The nanobody covered a mostly helical surface of its target, a bacterial carrier domain-containing protein. Exposed leucines lay in the middle of this patch, with polar and charged side chains around them and a short loop at one edge.

Target sequence: MLEKVRGIAADVLQVGTGEITPQSSTETIEGWDSLRHLSLILAFEQEFGVQFEPEDIDSMNSVERIVGVLEAKLDHRA

Starting nanobody: DVQLVESGGGSVQAGGSLRLSCAASGRTSGVNLMAWFRQAPGKEREFVVAILLRNGYASYADSVKGRFTISVDNAKDTVYLQMNSLKPEDTAVYYCAALDKSNVINLDFAYWGLGTQVTVSS

Modelled complex:
């Protein structure tokens, strides 16, 4: 889970995977702006086959928060 | 193929309001995000706001938060931009753009309108 999230985030944010940690956030990565944030949301929906609600999106402001939301969404499908 | 047509531009005094529309037509089923960009003379095009068409979630550039509101009418394939408390620095050509689901990672907006002029005088 985490490694796939890191790879997608690196691609969308245009940084190296080594720059992405669980603590990486909208406040720590300069290129993580409003538009790229929506791109990340869409990329995760496509990759994991999930749909995020607005409340989920508001909470997805760091890598570890994103993993938490994804795990919750996938557990409900299991 | 998607066509985007902007309307609602014009001239207003500072503090005024304008409402822009962007109507999408054609093969719109693959479009998952629509956005407004703007370009002032001699400056690079800048992001204003985007909206996820599926759930209406919007994300704004800091320079317009609290003053601009985007909305969508999915029945008409139209997005609206309500611009309040306009400032002279908001003067620009405003462009509507659409992102196809196949271009999400690279943020390659494949579809653009021709733009609508917004002029805010002091």
């Amino acid at each position: 889970m985490l490694e796939k999230v890191r790879g997608i985030a690196a691609d969308v944010l245009q940084v190296g995977t080594g720059e992405i940690t669980p603590q990486s956030s909208t406040e720590t990565i300069e290129g993580w702006d409003s538009l790229r944030h929506l791109s990340l949301i869409l990329a995760f929906e496509q990759e994991f086959g999930v749909q995020f609600e607005p409340e989920d999106i508001d909470s997805m402001n760091s890598v570890e928060r994103i993993v938490g939301v994804l795990e919750a969404k996938l557990d409900h499908r299991a | 193929d998607v066509q985007l047509v902007e309307s609602g531009g014009g001239s207003v005094q500072a503090g005024g309001s304008l409402r822009l529309s962007c109507a999408a037509s054609g093969r719109t089923s693959g479009v998952n995000l629509m956005a407004w960009f703007r370009q002032a003379p001699g400056k690079e095009r800048e992001f204003v706001v985007a909206i996820l068409l599926r759930n209406g979630y919007a994300s704004y550039a800091d320079s317009v938060k609290g003053r601009f509101t985007i909305s969508v009418d999915n029945a008409k394939d139209t997005v609206y931009l309500q611009m309040n408390s306009l400032k002279p620095e908001d003067t620009a050509v405003y462009y509507c753009a659409a992102l196809d689901k196949s271009n999400v990672i690279n943020l390659d907006f494949a579809y653009w309108g021709l733009g609508t002029q917004v002029t805010v005088s002091s």

Residues are numbered sequentially along each chain, without an antibody numbering scheme. All structures and effects on binding described here were computed, not measured. Each mutant was built on the best design so far and compared with it.

## Mutant 1: L107V/F109L

In the binder's CDR3, L107 lay against target L35, R36 and S39, and F109 against L35. Shortening both was predicted to be neutral, so the starting design stayed. V107 still reached L35 and R36, while L109 made no steady contact. The lost packing was apparently dispensable in this combination.

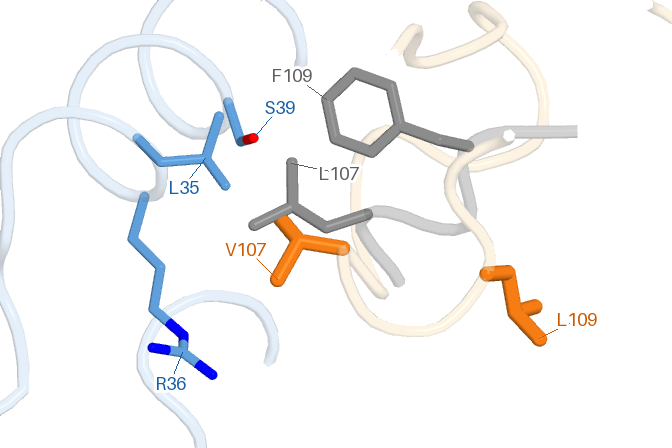
L107V/F109L near target L35, R36 and S39, with old side chains gray, new ones orange and target residues blue. These views use one predicted model apiece and draw its polar contacts as dashes; the discussion ignores those that don't recur across predictions.

## Mutant 2: N32T/N55E

Binder N32, in CDR1, touched target L42, and N55, in CDR2, hydrogen-bonded to the backbone of target F52. The pair was predicted to improve binding and was carried forward. T32 stayed on L42. E55 gave up the hydrogen bond but packed against target E45 and I57, and binder L52 reached target I41. Added packing may have outweighed the repulsion between the glutamates, though neither substitution was tested alone.

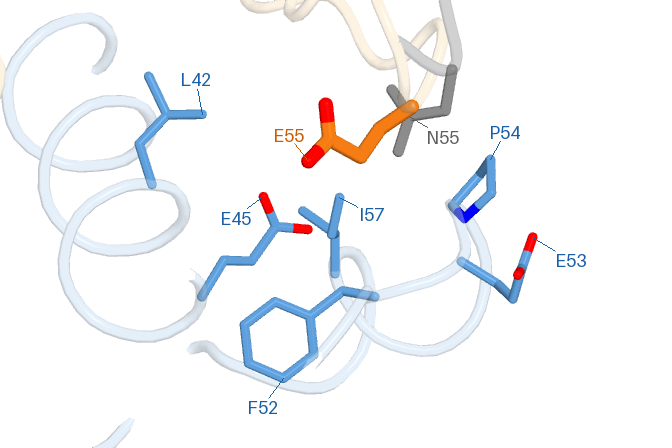
N55E with target L42, E45, F52, P54 and I57.

## Mutant 3: R54S/V104Y

Binder R54, in CDR2, formed a salt bridge with target E45, touched Q51 and hydrogen-bonded to the F52 backbone. In CDR3, V104 rested on target S39, L42 and A43, its backbone bonded to S39. Predicted binding was weaker. S54 only grazed Q51, while Y104 shifted its packing from S39 to Q46, and binder K101 lost its backbone bond to Q46. Losing the arginine's interactions was a plausible cost, but the tyrosine may have contributed.

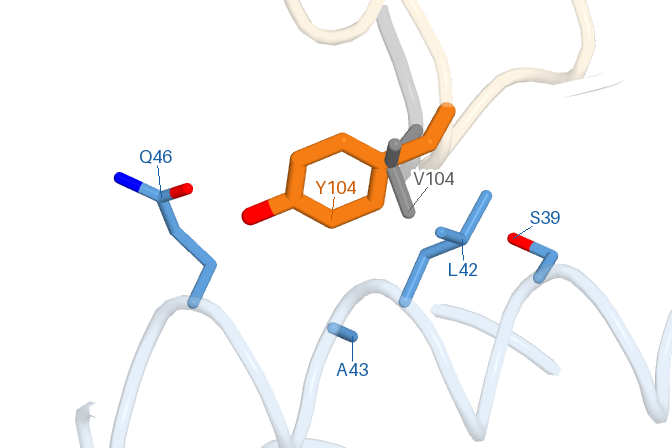
V104Y with target S39, L42, A43 and Q46.

## Mutant 4: Y57R

Binder Y57, in CDR2, lay across target L38, P54 and I57 and hydrogen-bonded to D58. With arginine there, the nanobody was less likely to bind, by the model. R57 made a salt bridge with D58 but left P54, and binder S59 lost its bond to target S34. An exposed charge pair probably could not replace a broad ring on this largely nonpolar patch.

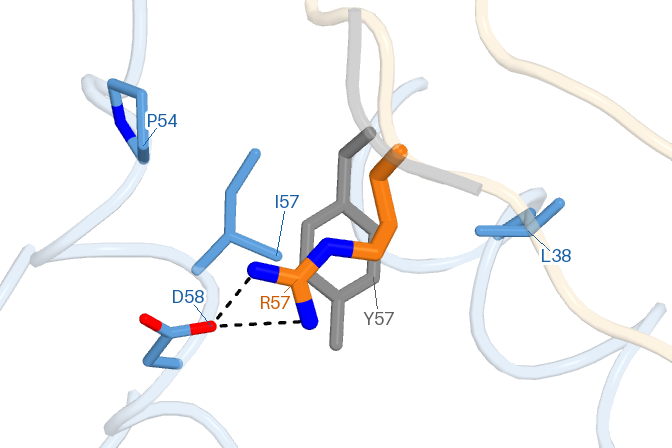
Y57R with target L38, P54, I57 and D58.

## Mutant 5: S59N

Binder S59, in CDR2, hydrogen-bonded to target S34 and touched L38. Asparagine was predicted to be beneficial and joined the best design so far. N59 bonded to the backbone of S34 and packed against both S34 and L38. The longer side chain seemed to fit this end of the helix more closely, despite small packing losses elsewhere.

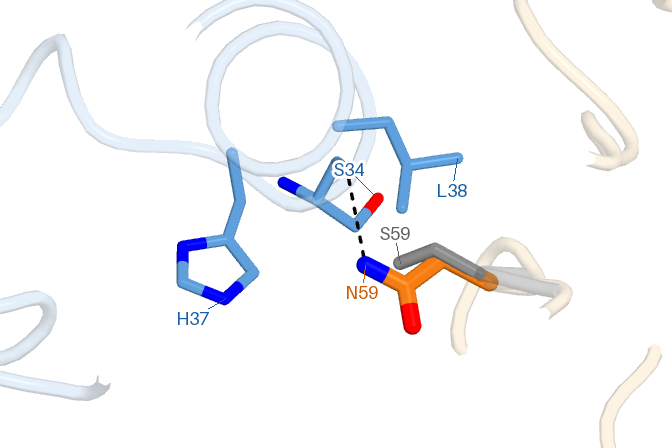
S59N with target S34, H37 and L38.

## Mutant 6: Y57M/F109M

Methionine replaced two binder rings: Y57, which contacted target L38, P54, I57 and D58, and F109, which touched L35. This mutant was predicted to bind far worse. M109 still met L35, but M57 retained only L38 and I57. That pointed toward position 57, where methionine could not supply the hydroxyl bond to D58, although the two effects were not separated.

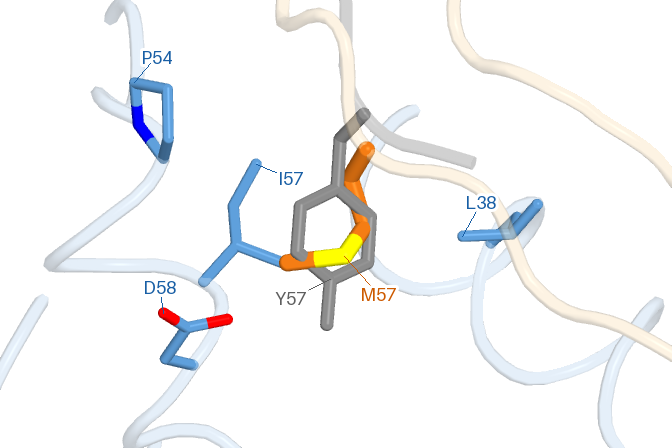
Y57M with target L38, P54, I57 and D58.

## Mutant 7: Y57D/V104I

Binder Y57 spanned target L38, P54, I57 and D58, while V104 sat on S39, L42 and A43. Together the substitutions were predicted to impair binding severely. I104 preserved the valine's contacts. D57, however, packed only against I57 and brought a negative charge close to D58, suggesting both lost packing and repulsion.

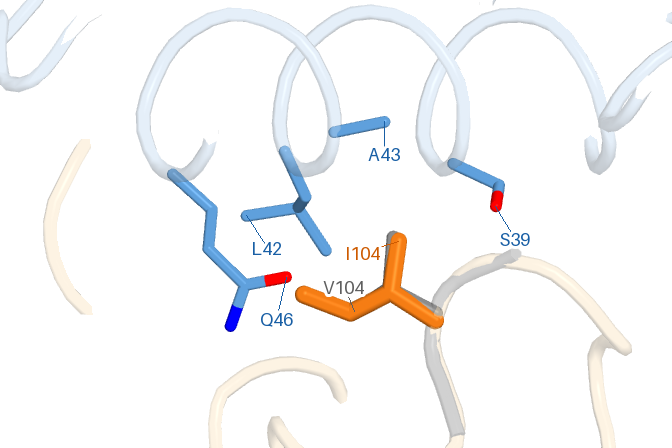
V104I with target S39, L42, A43 and Q46.

## Mutant 8: L99F

Binder L99, in CDR3, made only a glancing contact with target L42. Phenylalanine made predicted binding much weaker. F99 did pack against L42, while binder V104 lost its packing with target S39. These small changes did not explain so large an effect, though the ring may have crowded its own loop.

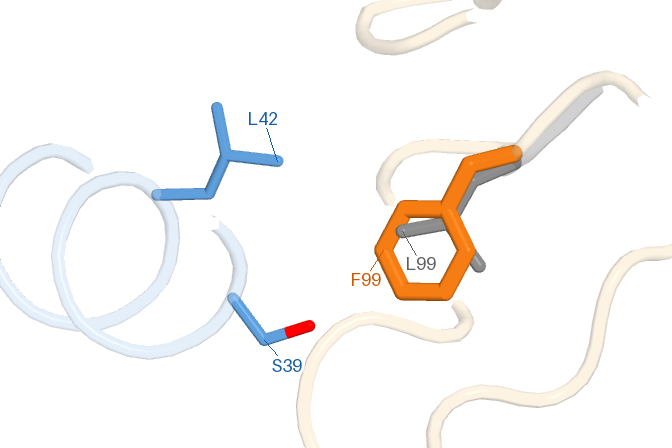
L99F with target S39 and L42.

## Mutant 9: V104N

Binder V104 lay against target S39, L42 and A43, with a backbone bond to S39. Asparagine left predicted binding essentially unchanged and was not kept. N104 retained the backbone bond and the L42 contact, and it hydrogen-bonded to target Q46 as binder K101 stopped doing so. The backbone of binder Y60 also bonded to target S34. Gains and losses appeared to cancel.

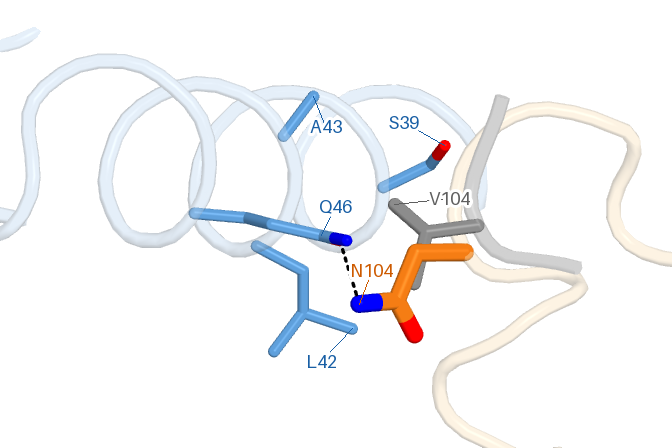
V104N with target S39, L42, A43 and Q46.

## Mutant 10: F109G

Binder F109 touched target L35. Removing its side chain was predicted to be strongly deleterious. G109 had no steady contact, and binder V104 and L107 lost packing with target S39 and R36, respectively. Leucine had also missed L35 in mutant 1 without a net penalty, so that contact alone was an unlikely explanation. A sizeable side chain may instead have supported CDR3, which glycine would leave more flexible.

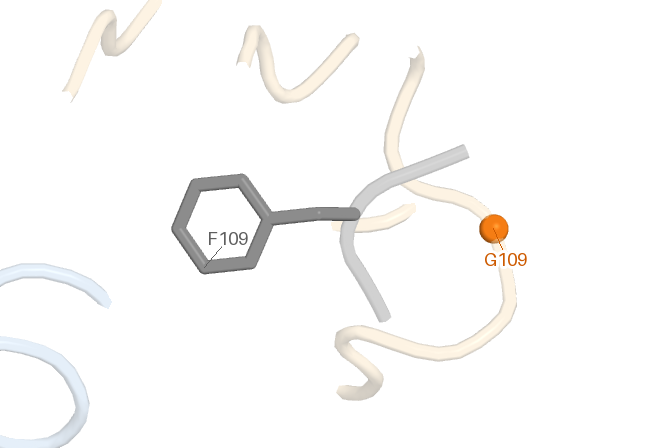
F109G, with the old binder laid onto the new pose and no target residue close enough to be drawn.

## Mutant 11: I105R/L107A

In CDR3, binder I105 touched target D11, and L107 lay on L35 and R36. The double mutant was predicted to bind worse. R105 formed salt bridges with target D11 and E47, but A107 only brushed R36 and S39, and the backbone bond from binder V104 to S39 disappeared. The new charge pairs may not have compensated for a less well seated loop.

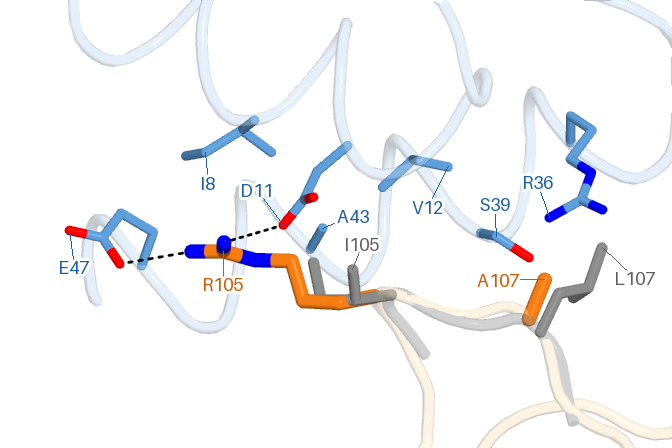
I105R/L107A with nearby target residues, including D11, R36, S39 and E47.

## Mutant 12: Y57D

Aspartate now stood alone in place of binder Y57, which covered target L38, P54 and I57 and bonded to D58. It was predicted to impair binding. Again D57 packed only against I57, with its charge near D58. The penalty was smaller than in mutant 7, suggesting that V104I had added a cost there, one that its contacts did not explain.

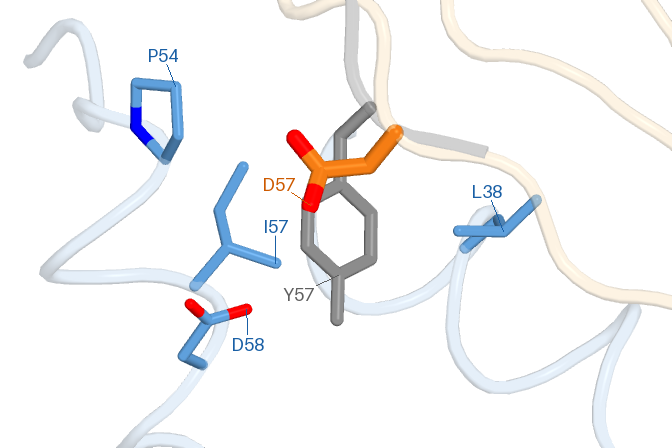
Y57D with target L38, P54, I57 and D58.

## Mutant 13: E55F

Binder E55 packed against target I57 and sat near the like-charged E45. By the model, the phenylalanine mutant was far less likely to bind. F55 contacted target P54 and I57, but binder T32 lost target L42 and binder L52 lost I41. Although the repulsion was gone, the bulky ring may have displaced its neighbours from the central helix.

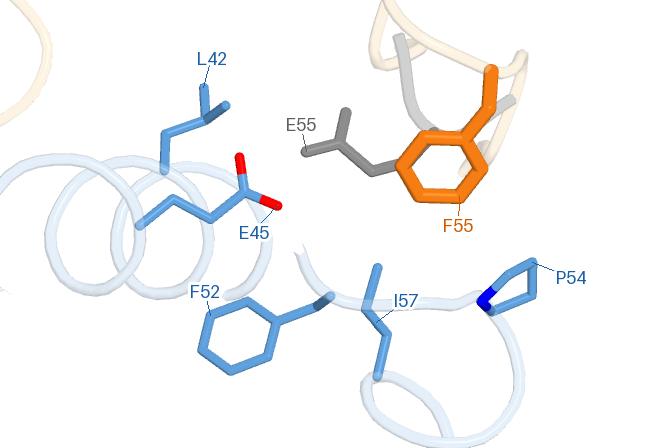
E55F with target L42, E45, F52, P54 and I57.

## Mutant 14: T32V/E55Q

Binder T32 touched target L42, and E55 lay on I57, close to E45. Predicted binding was stronger, and both substitutions were retained. V32 offered L42 a wholly nonpolar side chain. Q55 kept the I57 contact and hydrogen-bonded to target E45 and the F52 backbone, although binder L52 lost I41. The amide plausibly turned repulsion into attraction while preserving glutamate's reach, but its share of the gain was not isolated.

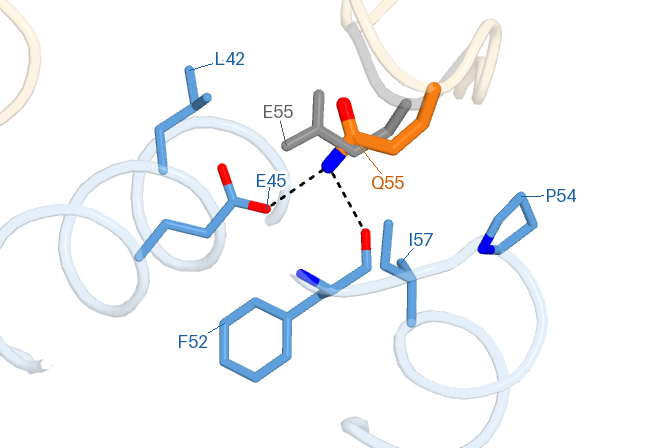
E55Q with target L42, E45, F52, P54 and I57.

## Mutant 15: K101Y/V104S

In CDR3, the backbone of binder K101 bonded to target Q46, while V104 packed against S39, L42, A43 and Q46. The combination was predicted to be highly deleterious. Y101 merely packed on Q46. S104 bonded to Q46 and kept its backbone bond to S39, but packed only against L42. Binder Q55 also lost its bond to target F52, and I105 left D11. Since a polar residue had been tolerated at 104, serine's small size or the tyrosine may have been responsible.

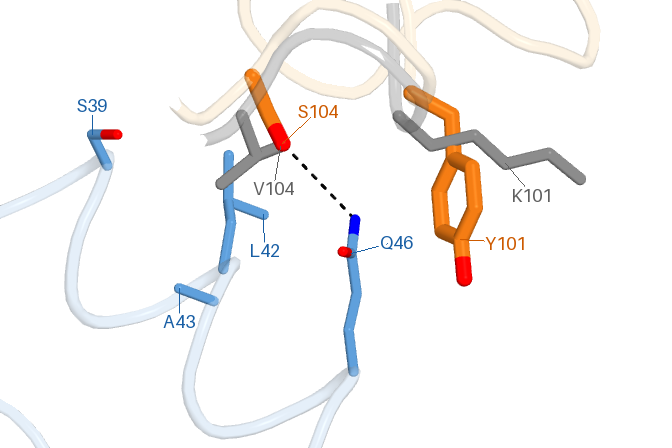
K101Y/V104S with target S39, L42, A43 and Q46.

## Mutant 16: L52F

Binder L52, in CDR2, rested on target L38 and L42. With phenylalanine, predicted binding fell sharply. The ring kept both contacts and added target I41 and I57, but binder Q55 lost its bond to E45 and its packing on I57. The extra bulk probably intruded on space that the glutamine needed.

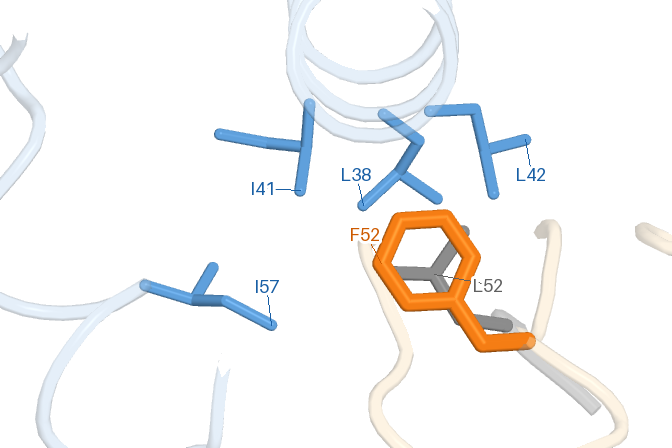
L52F with target L38, I41, L42 and I57.

## The resulting design

The best design overall was mutant 14, carrying N32V/S59N/N55Q relative to the start. It was predicted to bind far better than the starting nanobody, and its interface was modelled with confidence.

Final sequence: DVQLVESGGGSVQAGGSLRLSCAASGRTSGVVLMAWFRQAPGKEREFVVAILLRQGYANYADSVKGRFTISVDNAKDTVYLQMNSLKPEDTAVYYCAALDKSNVINLDFAYWGLGTQVTVSS

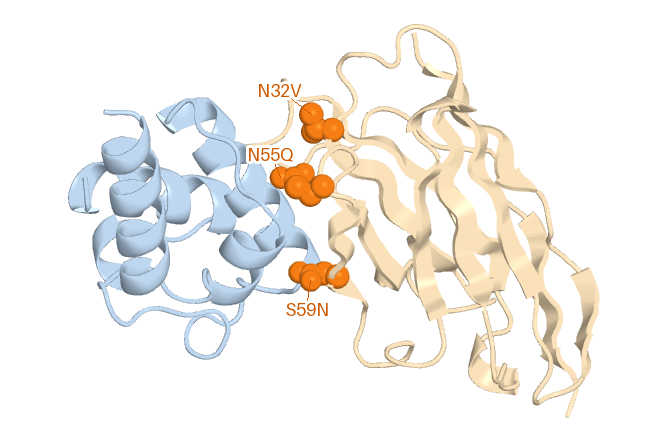
The whole final complex, with the target pale blue, the binder pale orange and side chains that differ from the start as orange spheres.

Against this target, the predictions favored nonpolar cover for the central leucines. Binder V32, L33, L52 and V104 gathered around target L42, while binder F37, F47, L107 and F109 covered L35. Positions 52 and 99 did better with leucine than phenylalanine, and 109 appeared to need a sizeable side chain. Position 104 accepted valine or asparagine, both keeping the backbone bond to target S39.

Around that core, the predictions favored well-placed polar groups in CDR2: R54 for salt bridges with target E45 and E53, Q55 for hydrogen bonds to E45 and the F52 backbone, and N59 for the S34 backbone. Tyrosine at 57, combining broad packing with a bond to target D58, outperformed every replacement tried. The changes to avoid, by these predictions, were added aromatic bulk at binder 52, 55 or 99, glycine at 109, an acid facing target D58, and new salt bridges gained at the expense of packing.